User: What is the target, and where does the binder sit?

Reply: It is a type IV pilin from Cellvibrionaceae, possibly just one domain. The site is a threonine-rich surface formed mostly by strands, with an adjoining loop.

User: I have the target and a starting nanobody, each numbered sequentially rather than by an antibody scheme.

Target: MAAIAIPSYLESVRKSNRADAKASLTNAAHQMQRCYTLNNTFTDCPMVGTTTSAEEFYNIEVTVTDGGAGFTATATPAKAPQTGDSDCTSMTLNNLGQKDATPDNDGRCW

Nanobody: DVQLQESGGGLVQAGGSLRLSCAASGSLSSFIMVGWWRQAPGKEREFVARILKSGSPALADSVKGRFTISIDSAENTLALQMNRLKPEDTAVYYCFAHSSRKYWGQGTQVTVSS

The two are predicted to dock like this:
Amino acid sequence: MAAIAIPSYLESVRKSNRADAKASLTNAAHQMQRCYTLNNTFTDCPMVGTTTSAEEFYNIEVTVTDGGAGFTATATPAKAPQTGDSDCTSMTLNNLGQKDATPDNDGRCW
Amino acid sequence: DVQLQESGGGLVQAGGSLRLSCAASGSLSSFIMVGWWRQAPGKEREFVARILKSGSPALADSVKGRFTISIDSAENTLALQMNRLKPEDTAVYYCFAHSSRKYWGQGTQVTVSS
Repeated sequence: MAAIAIPSYLESVRKSNRADAKASLTNAAHQMQRCYTLNNTFTDCPMVGTTTSAEEFYNIEVTVTDGGAGFTATATPAKAPQTGDSDCTSMTLNNLGQKDATPDNDGRCW
Repeated sequence: DVQLQESGGGLVQAGGSLRLSCAASGSLSSFIMVGWWRQAPGKEREFVARILKSGSPALADSVKGRFTISIDSAENTLALQMNRLKPEDTAVYYCFAHSSRKYWGQGTQVTVSS
């Protein structure tokens, strides 16, 4: 009972905690778009760099792409139990609103 | 347009090791992540490993403890060290790189004989 039930419980908790990444990525993308509207570039936006998600389950990194014309925000697990989430080892959101994840076998990460 | 070139594939006996390499036409440091997927005959392509620009790796559960992913910034190459190979690791291994888009190499065959 315990061994089988424990893995199922962990999977459920991990899926629920992915919301922390989604919220933080969405917030980062909105702030980057606001900065771009004001400055016409992503290069010097304050959100560029690394921070921690609100519930600290994820590191959030915002990277400028395409020479300042784009960005991608990336969430990676930073704290247990998310560090064991092999289905969603990264989630991304870019300046075009495109969402992705790795490996994301069934699109369950977003 | 980014071009990715895999090398290092081949035939190896079970329990053996191989090292795959991937060279990119542009700097690997310009990508958010790079990594490896594989496809065995009659199966869907499956994730093997990725490494972030920061050097943070992640590997599929089926290869953890046996495979290691790394970037050599000086040579601008991505590597996959594959140890304790099993027949189940037989597949075409594809290099991938992710920036604003995903880019794929042509693949290199790895065959593990029993």

How do they meet?

Reply: All structures and binding effects here are predictions, not experimental findings. The nanobody's Ile32 rests on target Thr72, its Arg50 hydrogen-bonds to target Thr89, and its Lys102 forms a salt bridge with target Asp100. Every mutation is made in the nanobody and judged against the working design, the best so far.

User: Would p.Leu52Ile count as affinity-maturing?

Reply: No, predicted affinity erodes sharply. Leu52 in CDR2 packs against target Thr76, while the isoleucine design has no reliable placement. Branching closer to the backbone may spoil the fit.

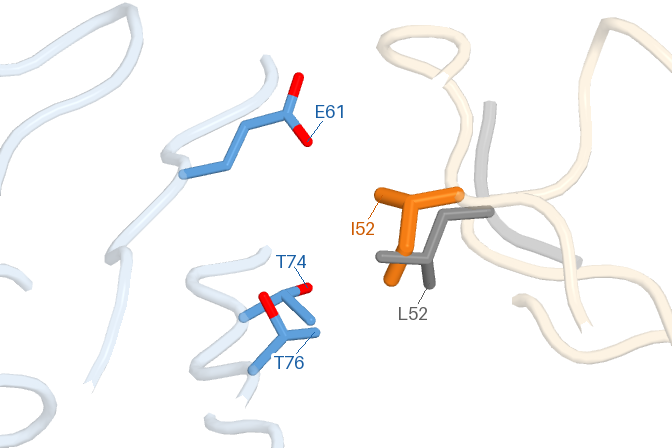
The p.Leu52Ile mutation near target Glu61, Thr74 and Thr76, with the old side chain gray, the new one orange and target residues blue. Dashes in these pictures mark polar contacts in a single prediction; the text follows the consensus of the predictions, so the two can differ.

User: Which binds more tightly, the working design or one with p.Arg50Ser and p.Ala58Glu?

Reply: The working design, by a wide predicted margin. Both CDR2 residues touch target Thr89, and their replacements leave the pose uncertain. Serine's short reach or glutamate's added bulk and charge could be responsible.

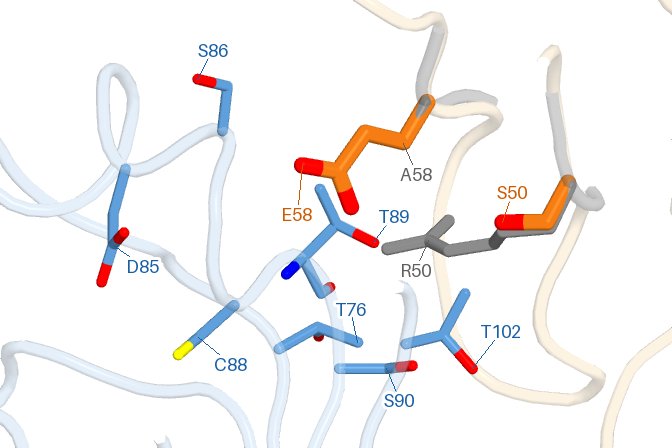
The p.Arg50Ser and p.Ala58Glu mutations, with target Thr76, Thr89 and Thr102.

User: With p.Arg50His and p.Lys53Asn, does the nanobody hold on as well as before?

Reply: Yes, and far better in the prediction, so this becomes the working design. The pose shifts. His50 gives up arginine's contacts with target Thr89 and Thr102 and packs on Thr76. Lys53 only grazed target Thr63, whereas Asn53 packs against it and makes a backbone hydrogen bond to target Glu61.

In the framework, Trp37 gains target Thr102, Glu44 hydrogen-bonds to target Asn105, and Phe47 moves from target Thr102 and Pro103 to Thr89, which Ala58 leaves. Shorter side chains may let CDR2 settle against the strands, but neither mutation can be credited alone.

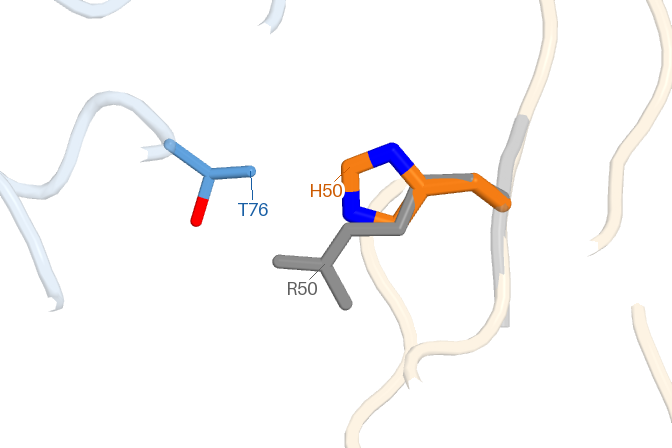
The p.Arg50His mutation beside target Thr76.

User: Is p.Ile32Thr an upgrade or a downgrade?

Reply: A large predicted downgrade. Ile32 in CDR1 now lies against target Thr63 and Thr72, and threonine yields no dependable pose. Those target threonines carry methyl groups, which probably suit a nonpolar partner.

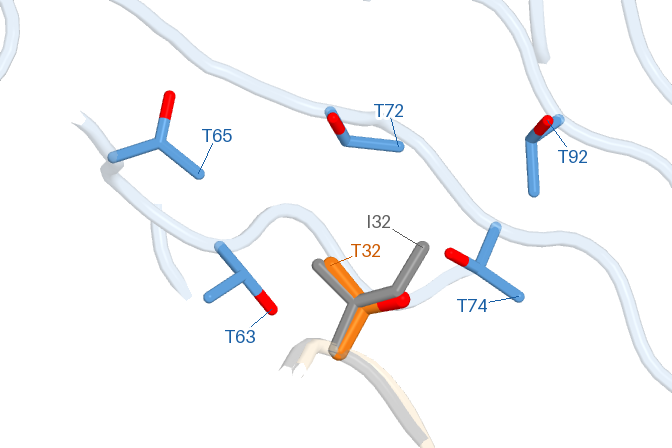
The p.Ile32Thr mutation, with target Thr63 and Thr72.

User: If p.Leu52Met and p.Lys102Arg were the only differences, would binding stay the same?

Reply: No, it is predicted to fall steeply, with no settled pose. Leu52 now packs on target Glu61. Lys102 in CDR3 pairs with target Asp100 and hydrogen-bonds to target Thr102 and the backbone of Ala101. The mutations preserve hydrophobicity and charge respectively, so shape may matter at either position.

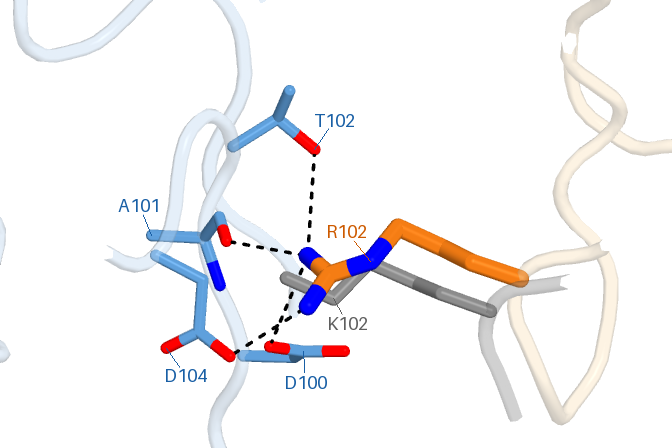
The p.Lys102Arg mutation beside target Asp100, Ala101 and Thr102.

User: Is binding worse or better with p.Leu52Ile in the current working design?

Reply: Much worse, as modelled. Leucine's partner is now target Glu61, yet isoleucine again cannot be placed reliably. As the two are isomers, this points to shape rather than size.

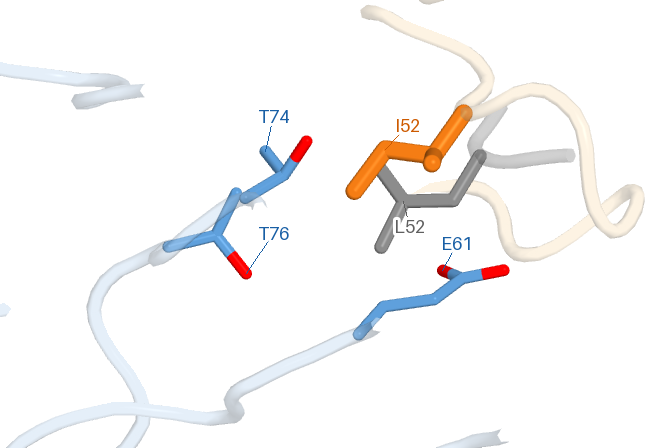
The p.Leu52Ile mutation, with target Glu61, Thr74 and Thr76.

User: Would p.Leu52Phe with p.Phe96Asp mature affinity?

Reply: No, computed affinity drops heavily and the docking becomes uncertain. A ring may crowd leucine's place against target Glu61. Phe96 in CDR3 only brushes target Thr102, but aspartate could be unwelcome near a surface bearing Asp100.

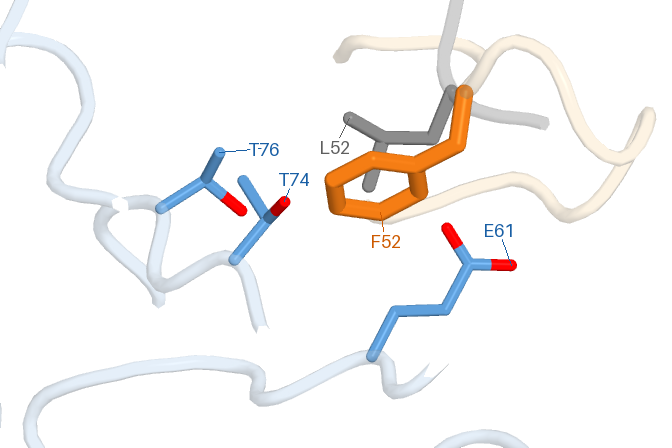
The p.Leu52Phe mutation near target Glu61, Thr74 and Thr76.

User: Which binds more tightly, the working design or one with p.Leu52Asn and p.Lys102Ser?

Reply: The working design is predicted to be far ahead, and the variant finds no clear pose. Asparagine puts a polar group where leucine packs on target Glu61, while serine cannot form the salt bridge to target Asp100. Either could hurt.

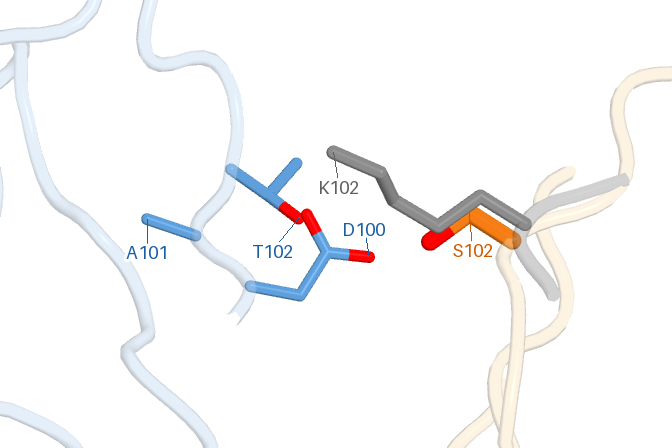
The p.Lys102Ser mutation, with target Asp100, Ala101 and Thr102.

User: Does the p.Ile32His design hold on as well as before?

Reply: No, its predicted grip is much weaker and its placement unresolved. A flat, polar ring seems a poor substitute for isoleucine against target Thr63 and Thr72.

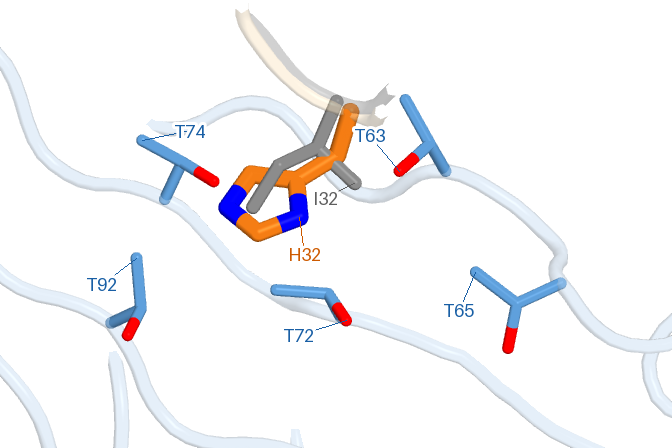
The p.Ile32His mutation beside target Thr63, Thr65 and Thr72.

User: Is p.Asn53Arg with p.Phe96Pro an upgrade or a downgrade?

Reply: A severe downgrade in the model, with no trustworthy pose. Arginine may be too long for Asn53's place by target Glu61 and Thr63. Proline could also distort the base of CDR3, however lightly Phe96 touches the target.

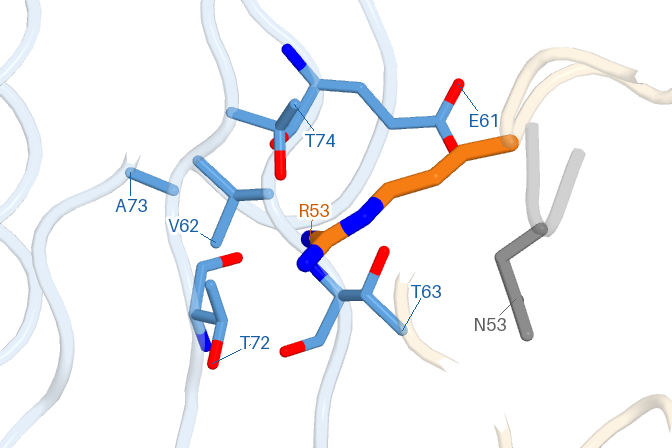
The p.Asn53Arg mutation near target Glu61 and Thr63.

User: If p.Ile32Asn were the only difference, would binding stay the same?

Reply: No, a large decrease is predicted, again without a firm pose. Like threonine and histidine, asparagine brings polarity to the contact with target Thr63 and Thr72, supporting a need for nonpolar packing.

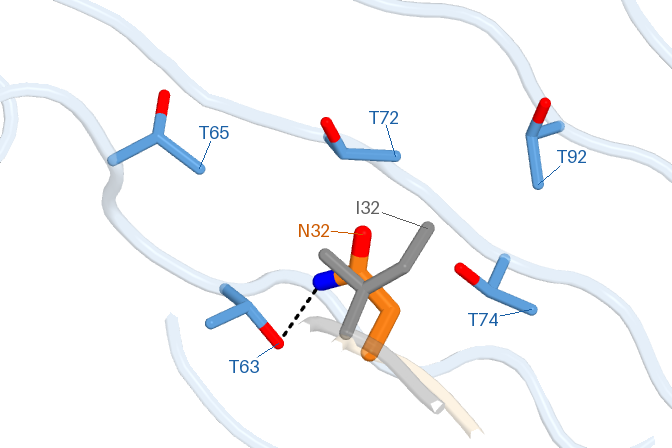
The p.Ile32Asn mutation, with target Thr63, Thr72 and Thr74.

User: Is binding worse or better with p.Ser54Lys and p.Phe96Leu?

Reply: Far worse by prediction, and the pose is in doubt. Ser54 in CDR2 hydrogen-bonds to target Glu61 through both backbone and side chain. Lysine offers a complementary charge but may not fit that short-range arrangement. Losing the Phe96 ring could also contribute.

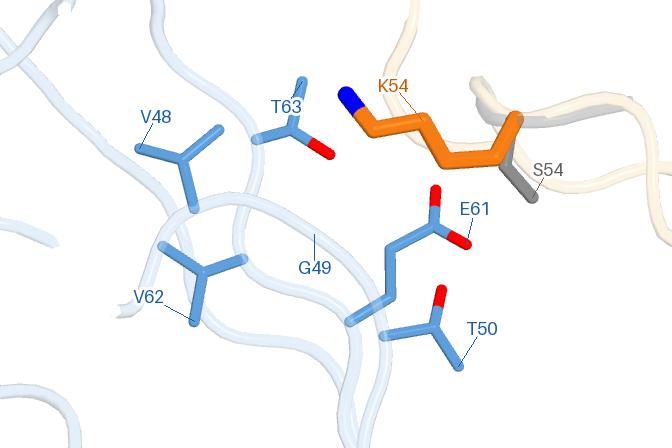
The p.Ser54Lys mutation near target Thr50, Glu61 and Thr63.

User: Would p.Lys102Gly count as affinity-maturing?

Reply: No, modelled affinity falls greatly, and no convincing complex emerges. Glycine removes the side chain that reaches target Asp100 and loosens the backbone. This mutation stands alone, so Lys102 itself appears important.

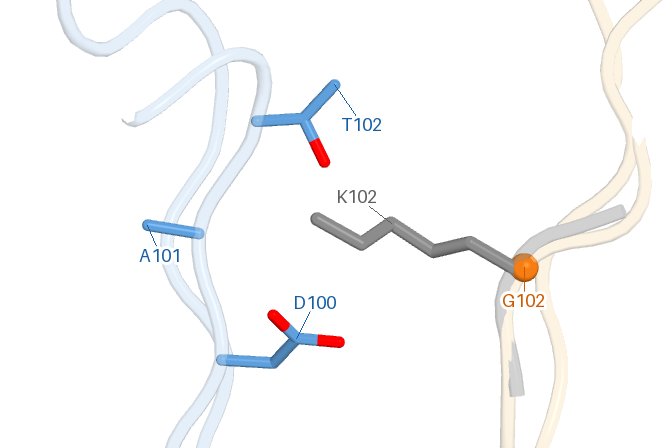
The p.Lys102Gly mutation beside target Asp100, Ala101 and Thr102.

User: Which binds more tightly, the working design or one with p.Leu52Tyr and p.Lys102Phe?

Reply: The working design is expected to bind much more tightly, and the variant's position is unclear. Tyrosine adds bulk by target Glu61, and phenylalanine has no charge to offer target Asp100. Their effects cannot be separated.

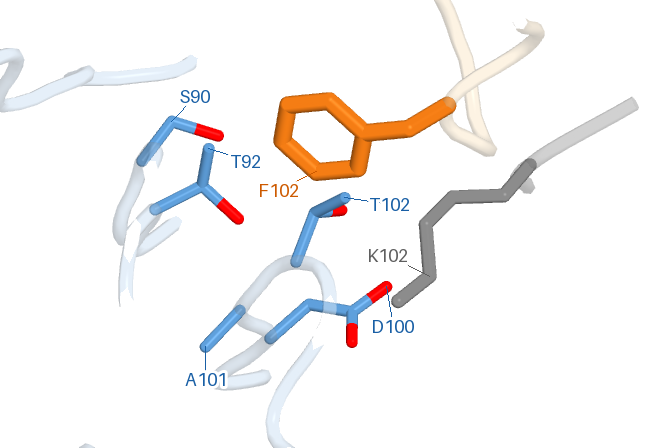
The p.Lys102Phe mutation, with target Thr92, Asp100 and Thr102.

User: With p.Ile32Thr and p.Asn53Gln, does the nanobody hold on as well?

Reply: No, far less well in the prediction, with no secure placement. Both original residues pack on target Thr63. Since p.Ile32Thr is already damaging alone, this says little about the longer glutamine.

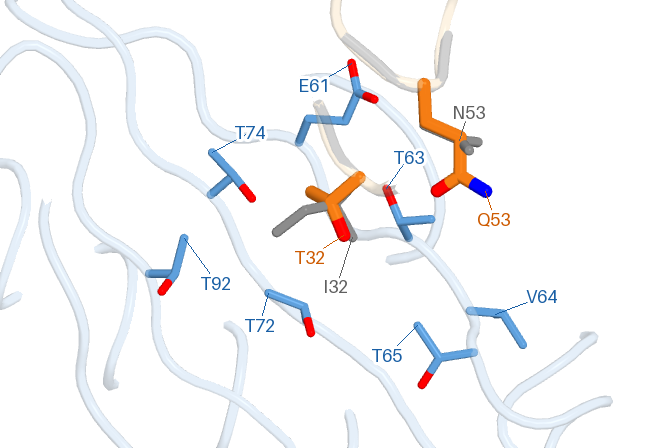
The p.Ile32Thr and p.Asn53Gln mutations near target Glu61, Thr63 and Thr72.

User: Is p.Ile32Pro with p.Leu52Ile an upgrade or a downgrade?

Reply: A major computed downgrade, without a credible pose. Proline may bend CDR1 away from target Thr63 and Thr72, but p.Leu52Ile, beside target Glu61, could explain the loss by itself.

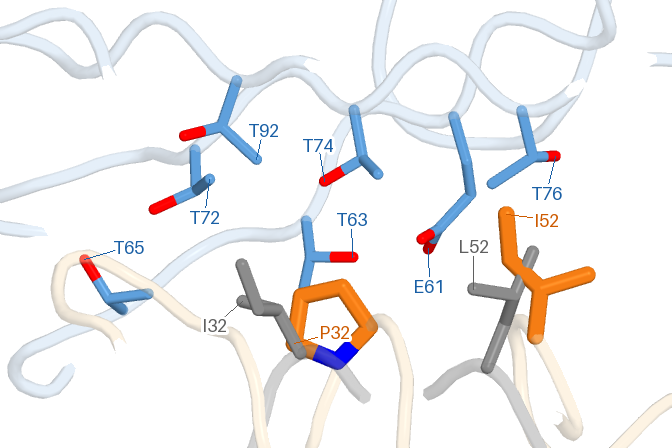
The p.Ile32Pro and p.Leu52Ile mutations, with target Glu61, Thr63, Thr72 and Thr76.

User: If p.His98Tyr were the only difference, would binding stay the same?

Reply: No, it is predicted to increase, and this becomes the working design. His98 in CDR3 only skims target Thr92, Asp100 and Thr102. Tyr98 packs against Thr92 and Asp100 and hydrogen-bonds to both, probably because its longer, hydroxyl-tipped ring spans the gap. The nanobody's Met33 also gains target Ser90 and its Trp37 gains target Thr89, though Lys102 loses its hydrogen bond to target Thr102.

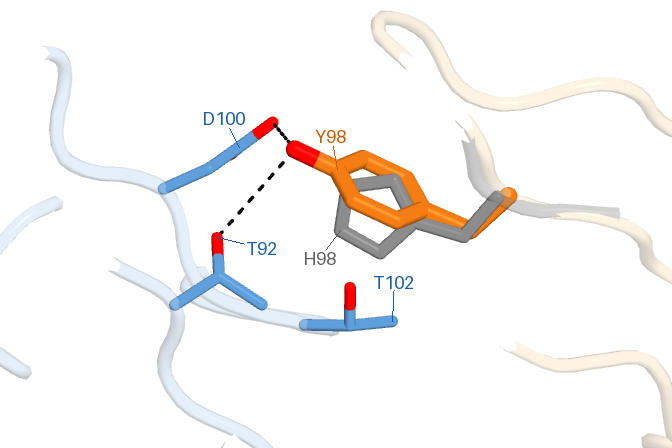
The p.His98Tyr mutation beside target Thr92, Asp100 and Thr102.

User: Which design comes out best overall?

Reply: The one carrying p.Arg50His, p.Lys53Asn and p.His98Tyr. It is predicted to bind far better than the start, and its interface is modelled with confidence.

Final nanobody: DVQLQESGGGLVQAGGSLRLSCAASGSLSSFIMVGWWRQAPGKEREFVAHILNSGSPALADSVKGRFTISIDSAENTLALQMNRLKPEDTAVYYCFAYSSRKYWGQGTQVTVSS

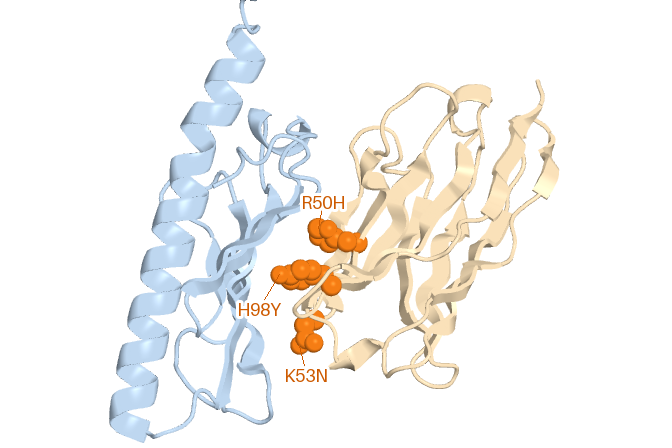
The whole final complex, with the target pale blue, the nanobody pale orange and side chains that differ from the start as orange spheres.

User: What does this target want from a binder?

Reply: The predictions favor nonpolar packing on its threonines and well-placed polar partners for its acidic residues. Nanobody Ile32 covers target Thr63 and Thr72, and Leu52 fits against target Glu61 and Thr76. His50 and Asn53, favored as a pair, pack on target Thr76 and Thr63, while the backbone of Asn53 and the small, polar Ser54 hydrogen-bond to target Glu61.

Target Asp100 suits Tyr98's hydrogen-bonding ring together with Lys102's positive charge. The aromatic Trp37, Phe47 and Phe96 cover the patch formed by target Thr89, Thr102 and Pro103.

The predictions argue against polar residues at nanobody position 32, isoleucine at 52, and removing the Lys102 side chain. Other replacements at 52 and 102, longer residues at 53 or 54, and changes to Phe96 fare poorly only in paired mutations, so those cautions are less certain.